# Side-chain changes in an antibody Fv against a sigma-70 region 4 domain

The starting design is an antibody Fv modelled against a mostly helical surface of its target, an RNA polymerase sigma factor 70 region 4 type 2 domain-containing protein from Sphingomonadaceae. All structures and outcomes here are computed, and no affinity is measured.

Target: MTGIDEDPDRIRAAVAALPEPMRSVFRLHSADGLDYPTIGNRLGISVCEVERQLAAAIVEIGRTLSNAPDG

Starting design: VH: QVQLQQSGPRLVRPSQTLSLTCAISGDSGSNWFIYVSWIRQSPSRGLEWLGRTTKILTWRNYYAVSVKSRITVNPDTSRNQFTLQLNSVTPEDTALYYCARLEVTSSGSLYFAYWGQGTLVTVSS VL: QSALTQPASVSGSPGQSITISCTGTSSNIGSGDSVSWYQQHPDKAPKVLLYDVSKRPSGVSSRFSGSKSGNTASLTISGLQAEDQADYHCSSFGLSAPAVFGGGTKLTVL

Folding the sequences together gives this model.
Amino acid sequence: MTGIDEDPDRIRAAVAALPEPMRSVFRLHSADGLDYPTIGNRLGISVCEVERQLAAAIVEIGRTLSNAPDG
Amino acid sequence: QVQLQQSGPRLVRPSQTLSLTCAISGDSGSNWFIYVSWIRQSPSRGLEWLGRTTKILTWRNYYAVSVKSRITVNPDTSRNQFTLQLNSVTPEDTALYYCARLEVTSSGSLYFAYWGQGTLVTVSS
Amino acid sequence: QSALTQPASVSGSPGQSITISCTGTSSNIGSGDSVSWYQQHPDKAPKVLLYDVSKRPSGVSSRFSGSKSGNTASLTISGLQAEDQADYHCSSFGLSAPAVFGGGTKLTVL
Repeated sequence: MTGIDEDPDRIRAAVAALPEPMRSVFRLHSADGLDYPTIGNRLGISVCEVERQLAAAIVEIGRTLSNAPDG
Repeated sequence: QVQLQQSGPRLVRPSQTLSLTCAISGDSGSNWFIYVSWIRQSPSRGLEWLGRTTKILTWRNYYAVSVKSRITVNPDTSRNQFTLQLNSVTPEDTALYYCARLEVTSSGSLYFAYWGQGTLVTVSS
Repeated sequence: QSALTQPASVSGSPGQSITISCTGTSSNIGSGDSVSWYQQHPDKAPKVLLYDVSKRPSGVSSRFSGSKSGNTASLTISGLQAEDQADYHCSSFGLSAPAVFGGGTKLTVL
């Protein structure tokens, strides 16, 4: 398995495993297509915090995908 | 290990479209997402971010206000190659153009970790 | 002009320490945006020195350190060496939405 294939089921599982608020931020941004101010307003957090949580989600998903090559 | 190789013409005439390509190769750990920016540099303006193309689940483009009406950044059918198009150029668009890849850290930080070699584009009659 | 202000030039002698400032606003550096610093030698692409204000990527000398106070981030280079002669750029990410850069600082090693 060279490189990580973008298996939709593995990505969905990795997203589901995210702690809050990472999971909500990621879904609102990447699945629902909302911009940062709208996400922040909906979740009651600053736009800077939305960006931090999205970045953290990206890293955590990558870590999860790397740890489960047999999935 | 990650390398960004740029290509494109070095001379463009006023009113034409500047088009540059950035090819990304090498091992970057998990590549489940794409985060690529174009940045230019001139003596009068320094480093200036132009825009970025991202893929996390879907493709998105974001552009600097200063060029938003004239710019397109597109993936070229592969997540490993990206094209910058800047329309209606003038001599003020003469600059050294870079592509750069963002790195995302476990603490949630972002920075331009890898840069292409740069392409000096002259806009002149 | 850039949204971040850097001095146009600084100088120092070998072995000394120098500091380069990067001043933004309450809406970028002051609001907690990630700050990064890049070193650029003549005719070369920029290379990251620091990210998230003070963190060093692997391979970057501990002589480079960073800090932030209010709207101003600072890069400090200790034990100045001739090869440190270069341009230095700060950058801020955050709600100012596009990445913004400082105007750059030319460091001369005397």

Binder residues are marked HC (heavy chain) or LC (light chain), and unmarked residues are the target's. Numbering is sequential along each chain.

HC Trp32, in CDR-H1, lies against Phe26, Ile58, Ile61, Gly62 and Leu65 and hydrogen-bonds to the Ile58 backbone. HC Phe33, HC Ile56 and HC Leu57 share this hydrophobic patch. HC Arg60 hydrogen-bonds to His29, while HC Val104 rests on Ala55 and Val59. Each mutant is built from, and compared with, the best design so far: the working design.

## LC S31R

True or false: relative to the working design, LC S31R would favor binding.

Result: False; predicted binding is about the same. In CDR-L1, LC Ser31 only grazes Cys48, and the arginine finds no lasting partner for its charge.

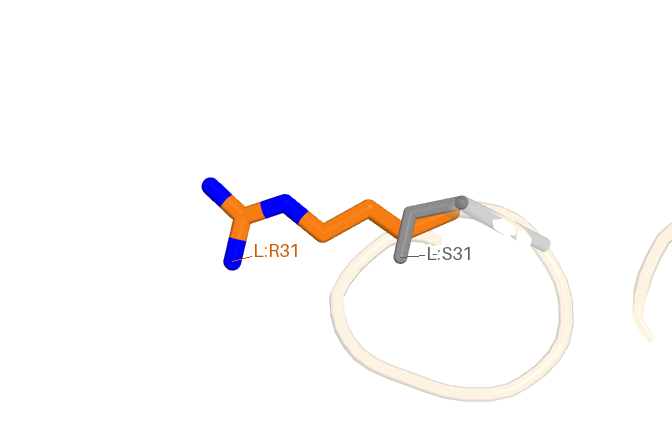
LC S31R, with the old binder laid onto the new pose and no target residue near enough to draw (close-ups show old side chains gray, new ones orange and target residues blue). Here and below, any dashes link polar atoms that lie close in one sampled model; a bond that most other predictions lack is treated as absent in the text.

## HC W32F

What happens to affinity when HC W32F is introduced?

Result: Predicted affinity falls. The mutant cannot be placed reliably, so its contacts are unknown. Phenylalanine lacks tryptophan's breadth and its ring NH donor, either of which may matter in this version of the binder.

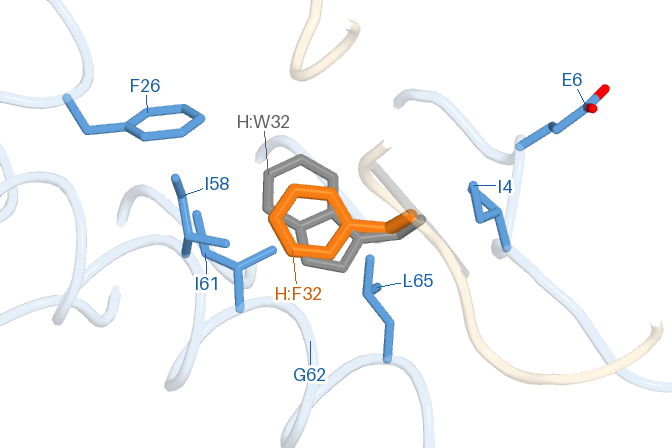
HC W32F with Ile4, Glu6, Phe26, Ile58, Ile61, Gly62 and Leu65.

## HC V104M and HC T105Y

Would you expect HC V104M with HC T105Y to loosen the binder's hold?

Result: No, the modelled hold is essentially unchanged. In CDR-H3, methionine keeps valine's contacts with Ala55 and Val59 and adds Ile58, while tyrosine, like threonine, only brushes Val59. The pose shifts and HC Trp32 loses Phe26 and its hydrogen bond, possibly cancelling any gain.

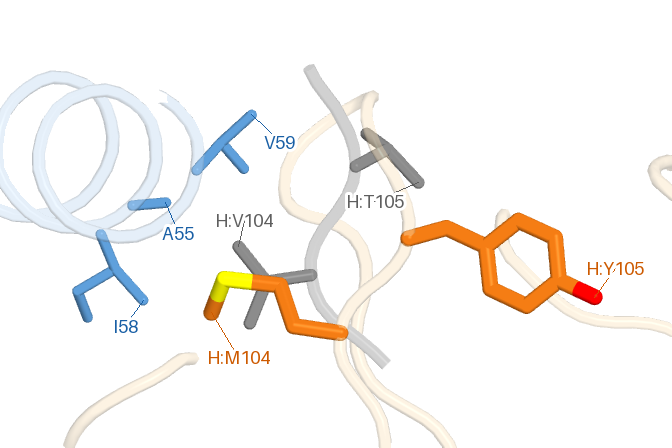
HC V104M and HC T105Y with Ala55, Ile58 and Val59.

## HC V104E

True or false: HC V104E would favor binding to the target.

Result: False; it is predicted to disfavor binding. No trustworthy pose emerges. Valine faces nonpolar Ala55 and Val59, where a glutamate would probably shed water without finding a compensating charge.

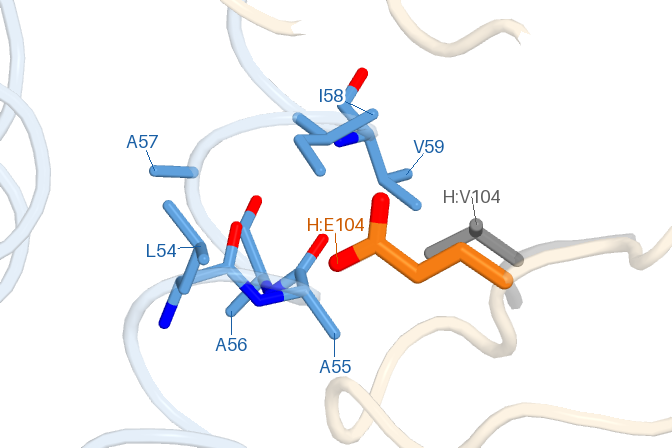
HC V104E laid onto the earlier pose, with Leu54 through Val59.

## HC F33Y and HC Y35A

How does affinity respond to HC F33Y with HC Y35A?

Result: Computed affinity holds steady. Either aromatic ring at HC position 33 meets Ile58, and neither tyrosine nor alanine at HC position 35 keeps contact with the target. LC Leu95 gains Tyr36, without evident benefit.

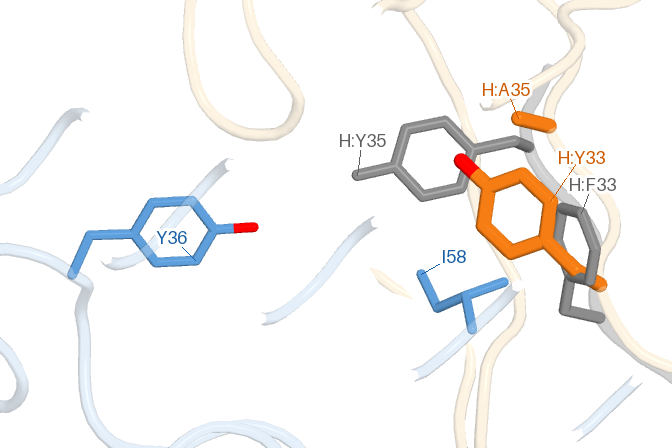
HC F33Y and HC Y35A with Tyr36 and Ile58.

## LC S31D

Would you expect LC S31D to loosen the hold on the target?

Result: No, the predicted hold stays much the same. Serine's faint touch on Cys48 gives way to an aspartate with no stable contact. Both charges are tolerated here, suggesting a peripheral position.

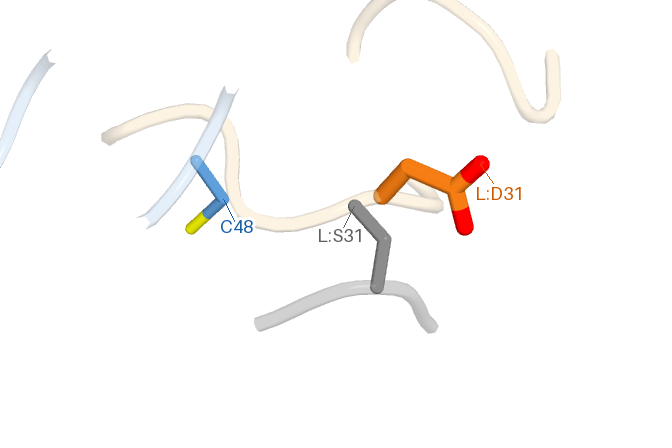
LC S31D with Cys48.

## LC L95Y

True or false: LC L95Y would improve on the working design's binding.

Result: False; binding is expected to weaken. LC Leu95, in CDR-L3, only skims Glu51, and the mutant's placement is too uncertain to show contacts. The larger, rigid ring may fit poorly here.

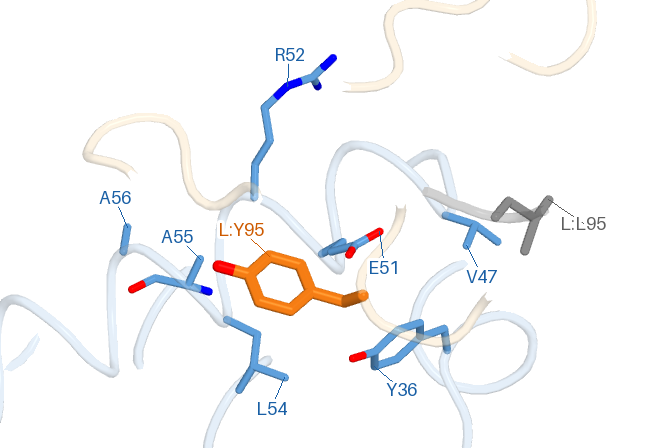
LC L95Y laid onto the earlier pose, with neighbors including Tyr36, Glu51, Leu54 and Ala55.

## HC G108A and LC S34Y

What happens to affinity when HC G108A and LC S34Y are introduced?

Result: Predicted affinity rises, and both changes enter the working design. HC Gly108 lightly touches Arg52, Ala55 and Ala56, whereas alanine settles against Ala55. LC Ser34 has no regular partner, but tyrosine reaches Glu51. Both larger side chains plausibly fill gaps, though neither can be credited separately.

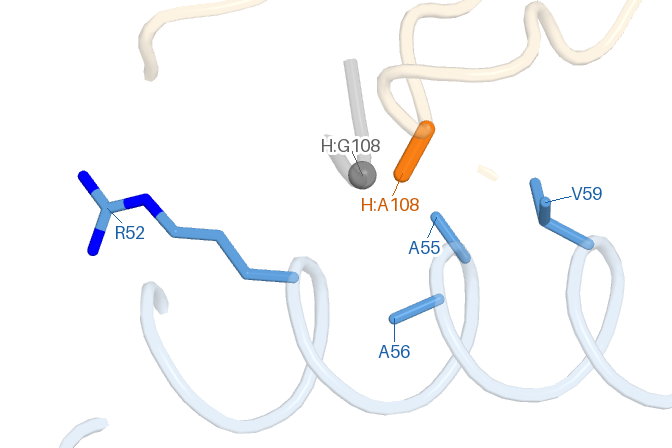
HC G108A with Arg52, Ala55, Ala56 and Val59.

## HC S28M and HC W32F

Would you expect HC S28M with HC W32F to loosen the binder's grip?

Result: No, the computed grip is about equal. HC position 28 makes no steady contact either way. Phenylalanine retains Phe26, Ile58, Ile61 and Leu65 but loses Glu6, Ile11 and Gly62, which tryptophan now touches. HC W32F fares worse alone in the starting design, so the newly adopted changes may cushion it, although a role for methionine cannot be excluded.

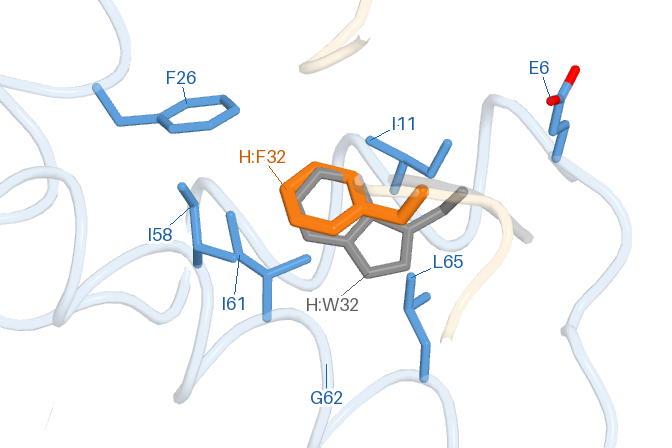
HC W32F with Glu6, Ile11, Phe26, Ile58, Ile61, Gly62 and Leu65.

## HC D27N and HC R60L

True or false: HC D27N with HC R60L would favor binding.

Result: False; the pair disfavors binding in the prediction. HC Arg60, in CDR-H2, hydrogen-bonds to the backbones of His29 and Ser30. Leucine lies against Ser30 and Gly33, but its side chain cannot donate such bonds. HC position 27 merely trades a glancing contact with Thr2 for one with Ile4. The lost bonds are the likelier cause, though neither change is tested alone.

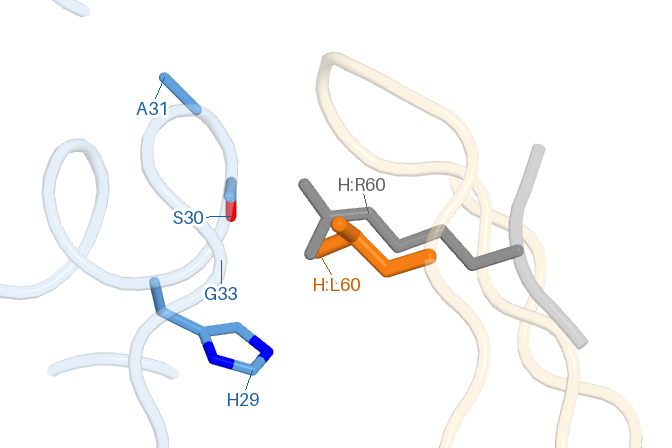
HC R60L with His29, Ser30, Ala31 and Gly33.

## HC W32N

What does HC W32N do to affinity?

Result: Modelled affinity falls. The pose shifts, and asparagine keeps only Leu65 among tryptophan's partners, turning to touch Ile4 and hydrogen-bond to its backbone. A small polar amide seems a poor cover for the greasy surface of Phe26, Ile58 and Ile61.

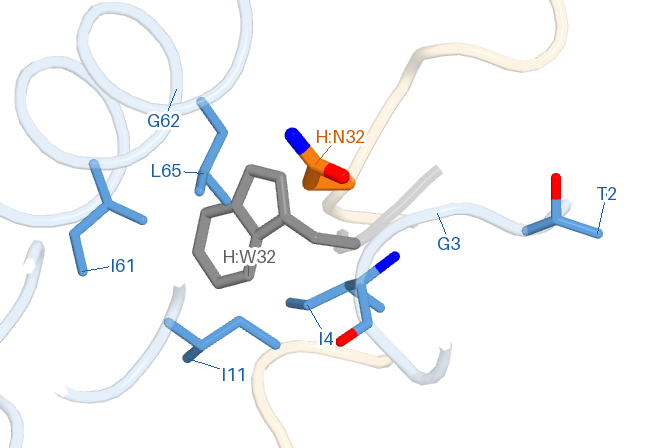
HC W32N with nearby residues including Ile4, Ile11, Ile61 and Leu65.

## HC Y35A

Would you expect HC Y35A to loosen the binder's hold?

Result: No, it tightens the predicted hold and joins the working design. Neither side chain steadily touches the target, so the effect appears indirect. HC Ile56 regains Ile58, HC Arg60 settles on His29, and the LC Gly32 backbone hydrogen-bonds to Arg52, while some other contacts lapse. Removing the ring may let the loops reseat. The earlier neutral mutant containing this change also carries HC F33Y and has a different background, either of which could explain the contrast.

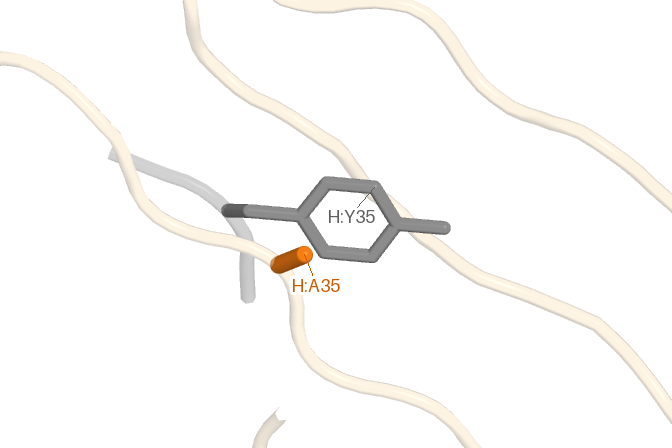
HC Y35A, with no target residue close enough to draw.

## HC W32L and LC S96K

True or false: relative to the working design, HC W32L with LC S96K would favor binding.

Result: False; computed binding is largely unaffected. The pose shifts, and leucine retains only Ile58 and Ile61 from tryptophan's patch. Lysine keeps serine's contacts with Tyr36 and Glu51, adds Val47, and replaces the side-chain hydrogen bond to Glu51 with a salt bridge. A light-chain gain may offset a heavy-chain loss, but the pair cannot establish that.

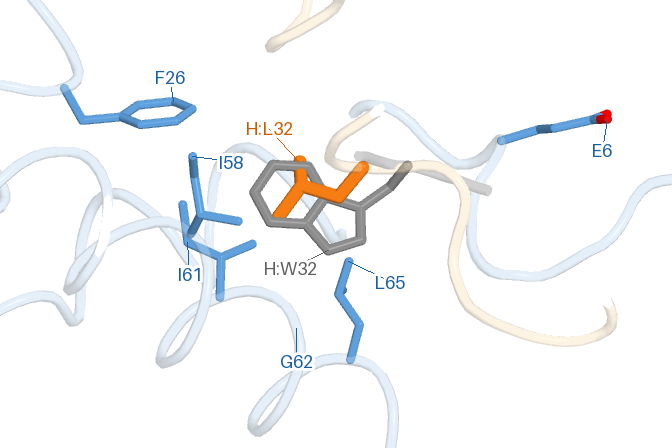
HC W32L with Glu6, Phe26, Ile58, Ile61, Gly62 and Leu65.

## HC T105S

What happens to affinity with HC T105S?

Result: Predicted affinity holds steady. Both residues only graze Val59, so threonine's extra methyl group appears to contribute little.

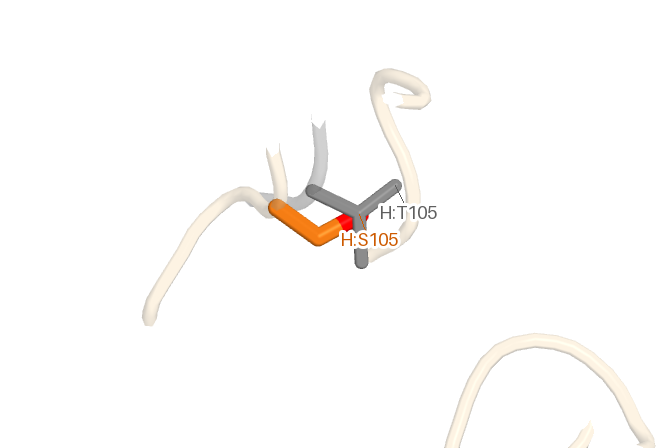
HC T105S, with no target residue within drawing range.

## LC G94R

Would you expect LC G94R to loosen the hold on the target?

Result: No, the modelled hold tightens, and the change is carried forward. Glycine in CDR-L3 scarcely reaches Glu51, whereas arginine lies against it and forms a salt bridge. Pairing opposite charges probably explains the gain, perhaps helped by HC Trp32 recovering its hydrogen bond to the Ile58 backbone.

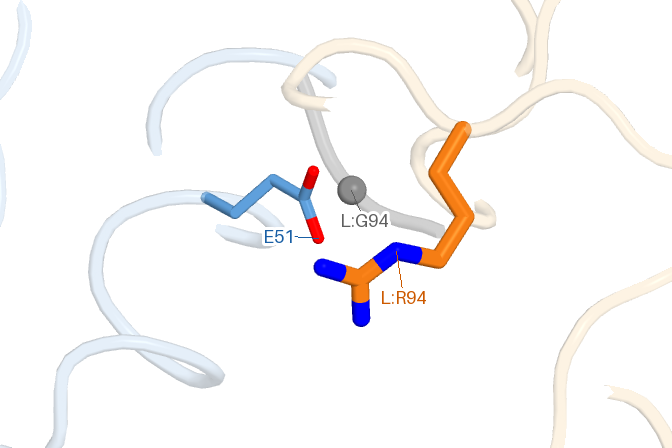
LC G94R with Glu51.

## HC L102D

True or false: HC L102D would favor binding.

Result: False; predicted binding weakens. Neither residue has a lasting target contact, so direct contacts do not explain this. Elsewhere, LC Ser96 loses its packing and side-chain hydrogen bond with Glu51 and bonds to Tyr36. A charge at the base of CDR-H3 might disturb the neighboring loops.

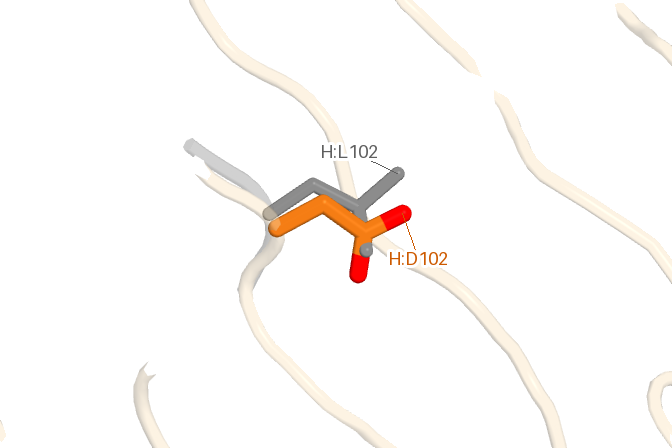
HC L102D, with no target residue near enough to show.

## HC V104L

How does affinity respond to HC V104L?

Result: Computed affinity stays level, so the working design keeps valine. By now HC Val104 only brushes Ala55, Ile58 and Val59, while leucine sits more firmly on Ala55 and Ile58. As with methionine, extra nonpolar bulk appears tolerated but unrewarded.

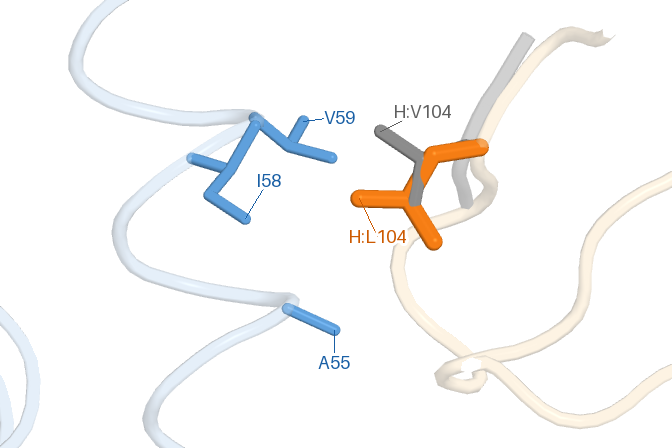
HC V104L with Ala55, Ile58 and Val59.

## The final design and what the target wants

The best design overall carries HC Y35A, HC G108A, LC S34Y and LC G94R. It is predicted to bind far better than the starting design, with moderate confidence in the modelled interface.

Final design: VH: QVQLQQSGPRLVRPSQTLSLTCAISGDSGSNWFIAVSWIRQSPSRGLEWLGRTTKILTWRNYYAVSVKSRITVNPDTSRNQFTLQLNSVTPEDTALYYCARLEVTSSASLYFAYWGQGTLVTVSS VL: QSALTQPASVSGSPGQSITISCTGTSSNIGSGDYVSWYQQHPDKAPKVLLYDVSKRPSGVSSRFSGSKSGNTASLTISGLQAEDQADYHCSSFRLSAPAVFGGGTKLTVL

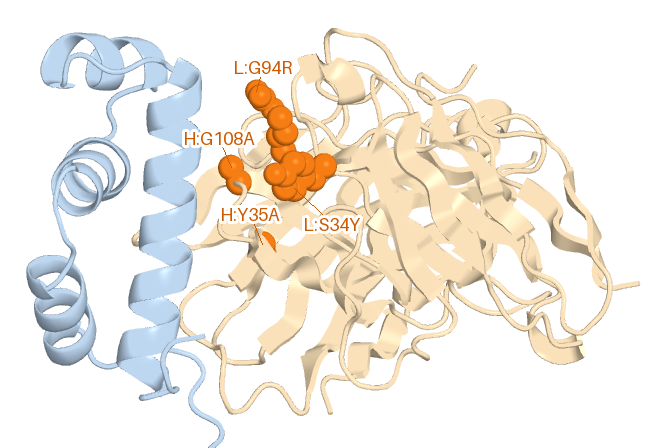
The final complex, with the target pale blue, the binder pale orange and side chains that differ from the start as orange spheres.

The predictions favor broad hydrophobic cover over Phe26, Ile58, Ile61 and Leu65, supplied by HC Trp32 with HC Phe33, HC Ile56 and HC Leu57. Smaller nonpolar residues at HC position 32 keep pace only in later mutants with a second change, and asparagine does worse.

They also favor partners for Glu51: a salt bridge from LC Arg94 and hydrogen bonds from LC Ser96, with LC Leu95 and HC Ala108 packed alongside. Near His29, a hydrogen-bond donor such as HC Arg60 appears preferable. Evidence for that arginine, HC Ala108 and LC Tyr34 comes only from paired changes.

Away from direct contact, the predictions favor alanine at HC position 35 in this background, and leucine over aspartate at HC position 102. They also argue against glutamate at HC position 104 and tyrosine at LC position 95, while the changes tried at LC position 31 and HC position 105 make little difference.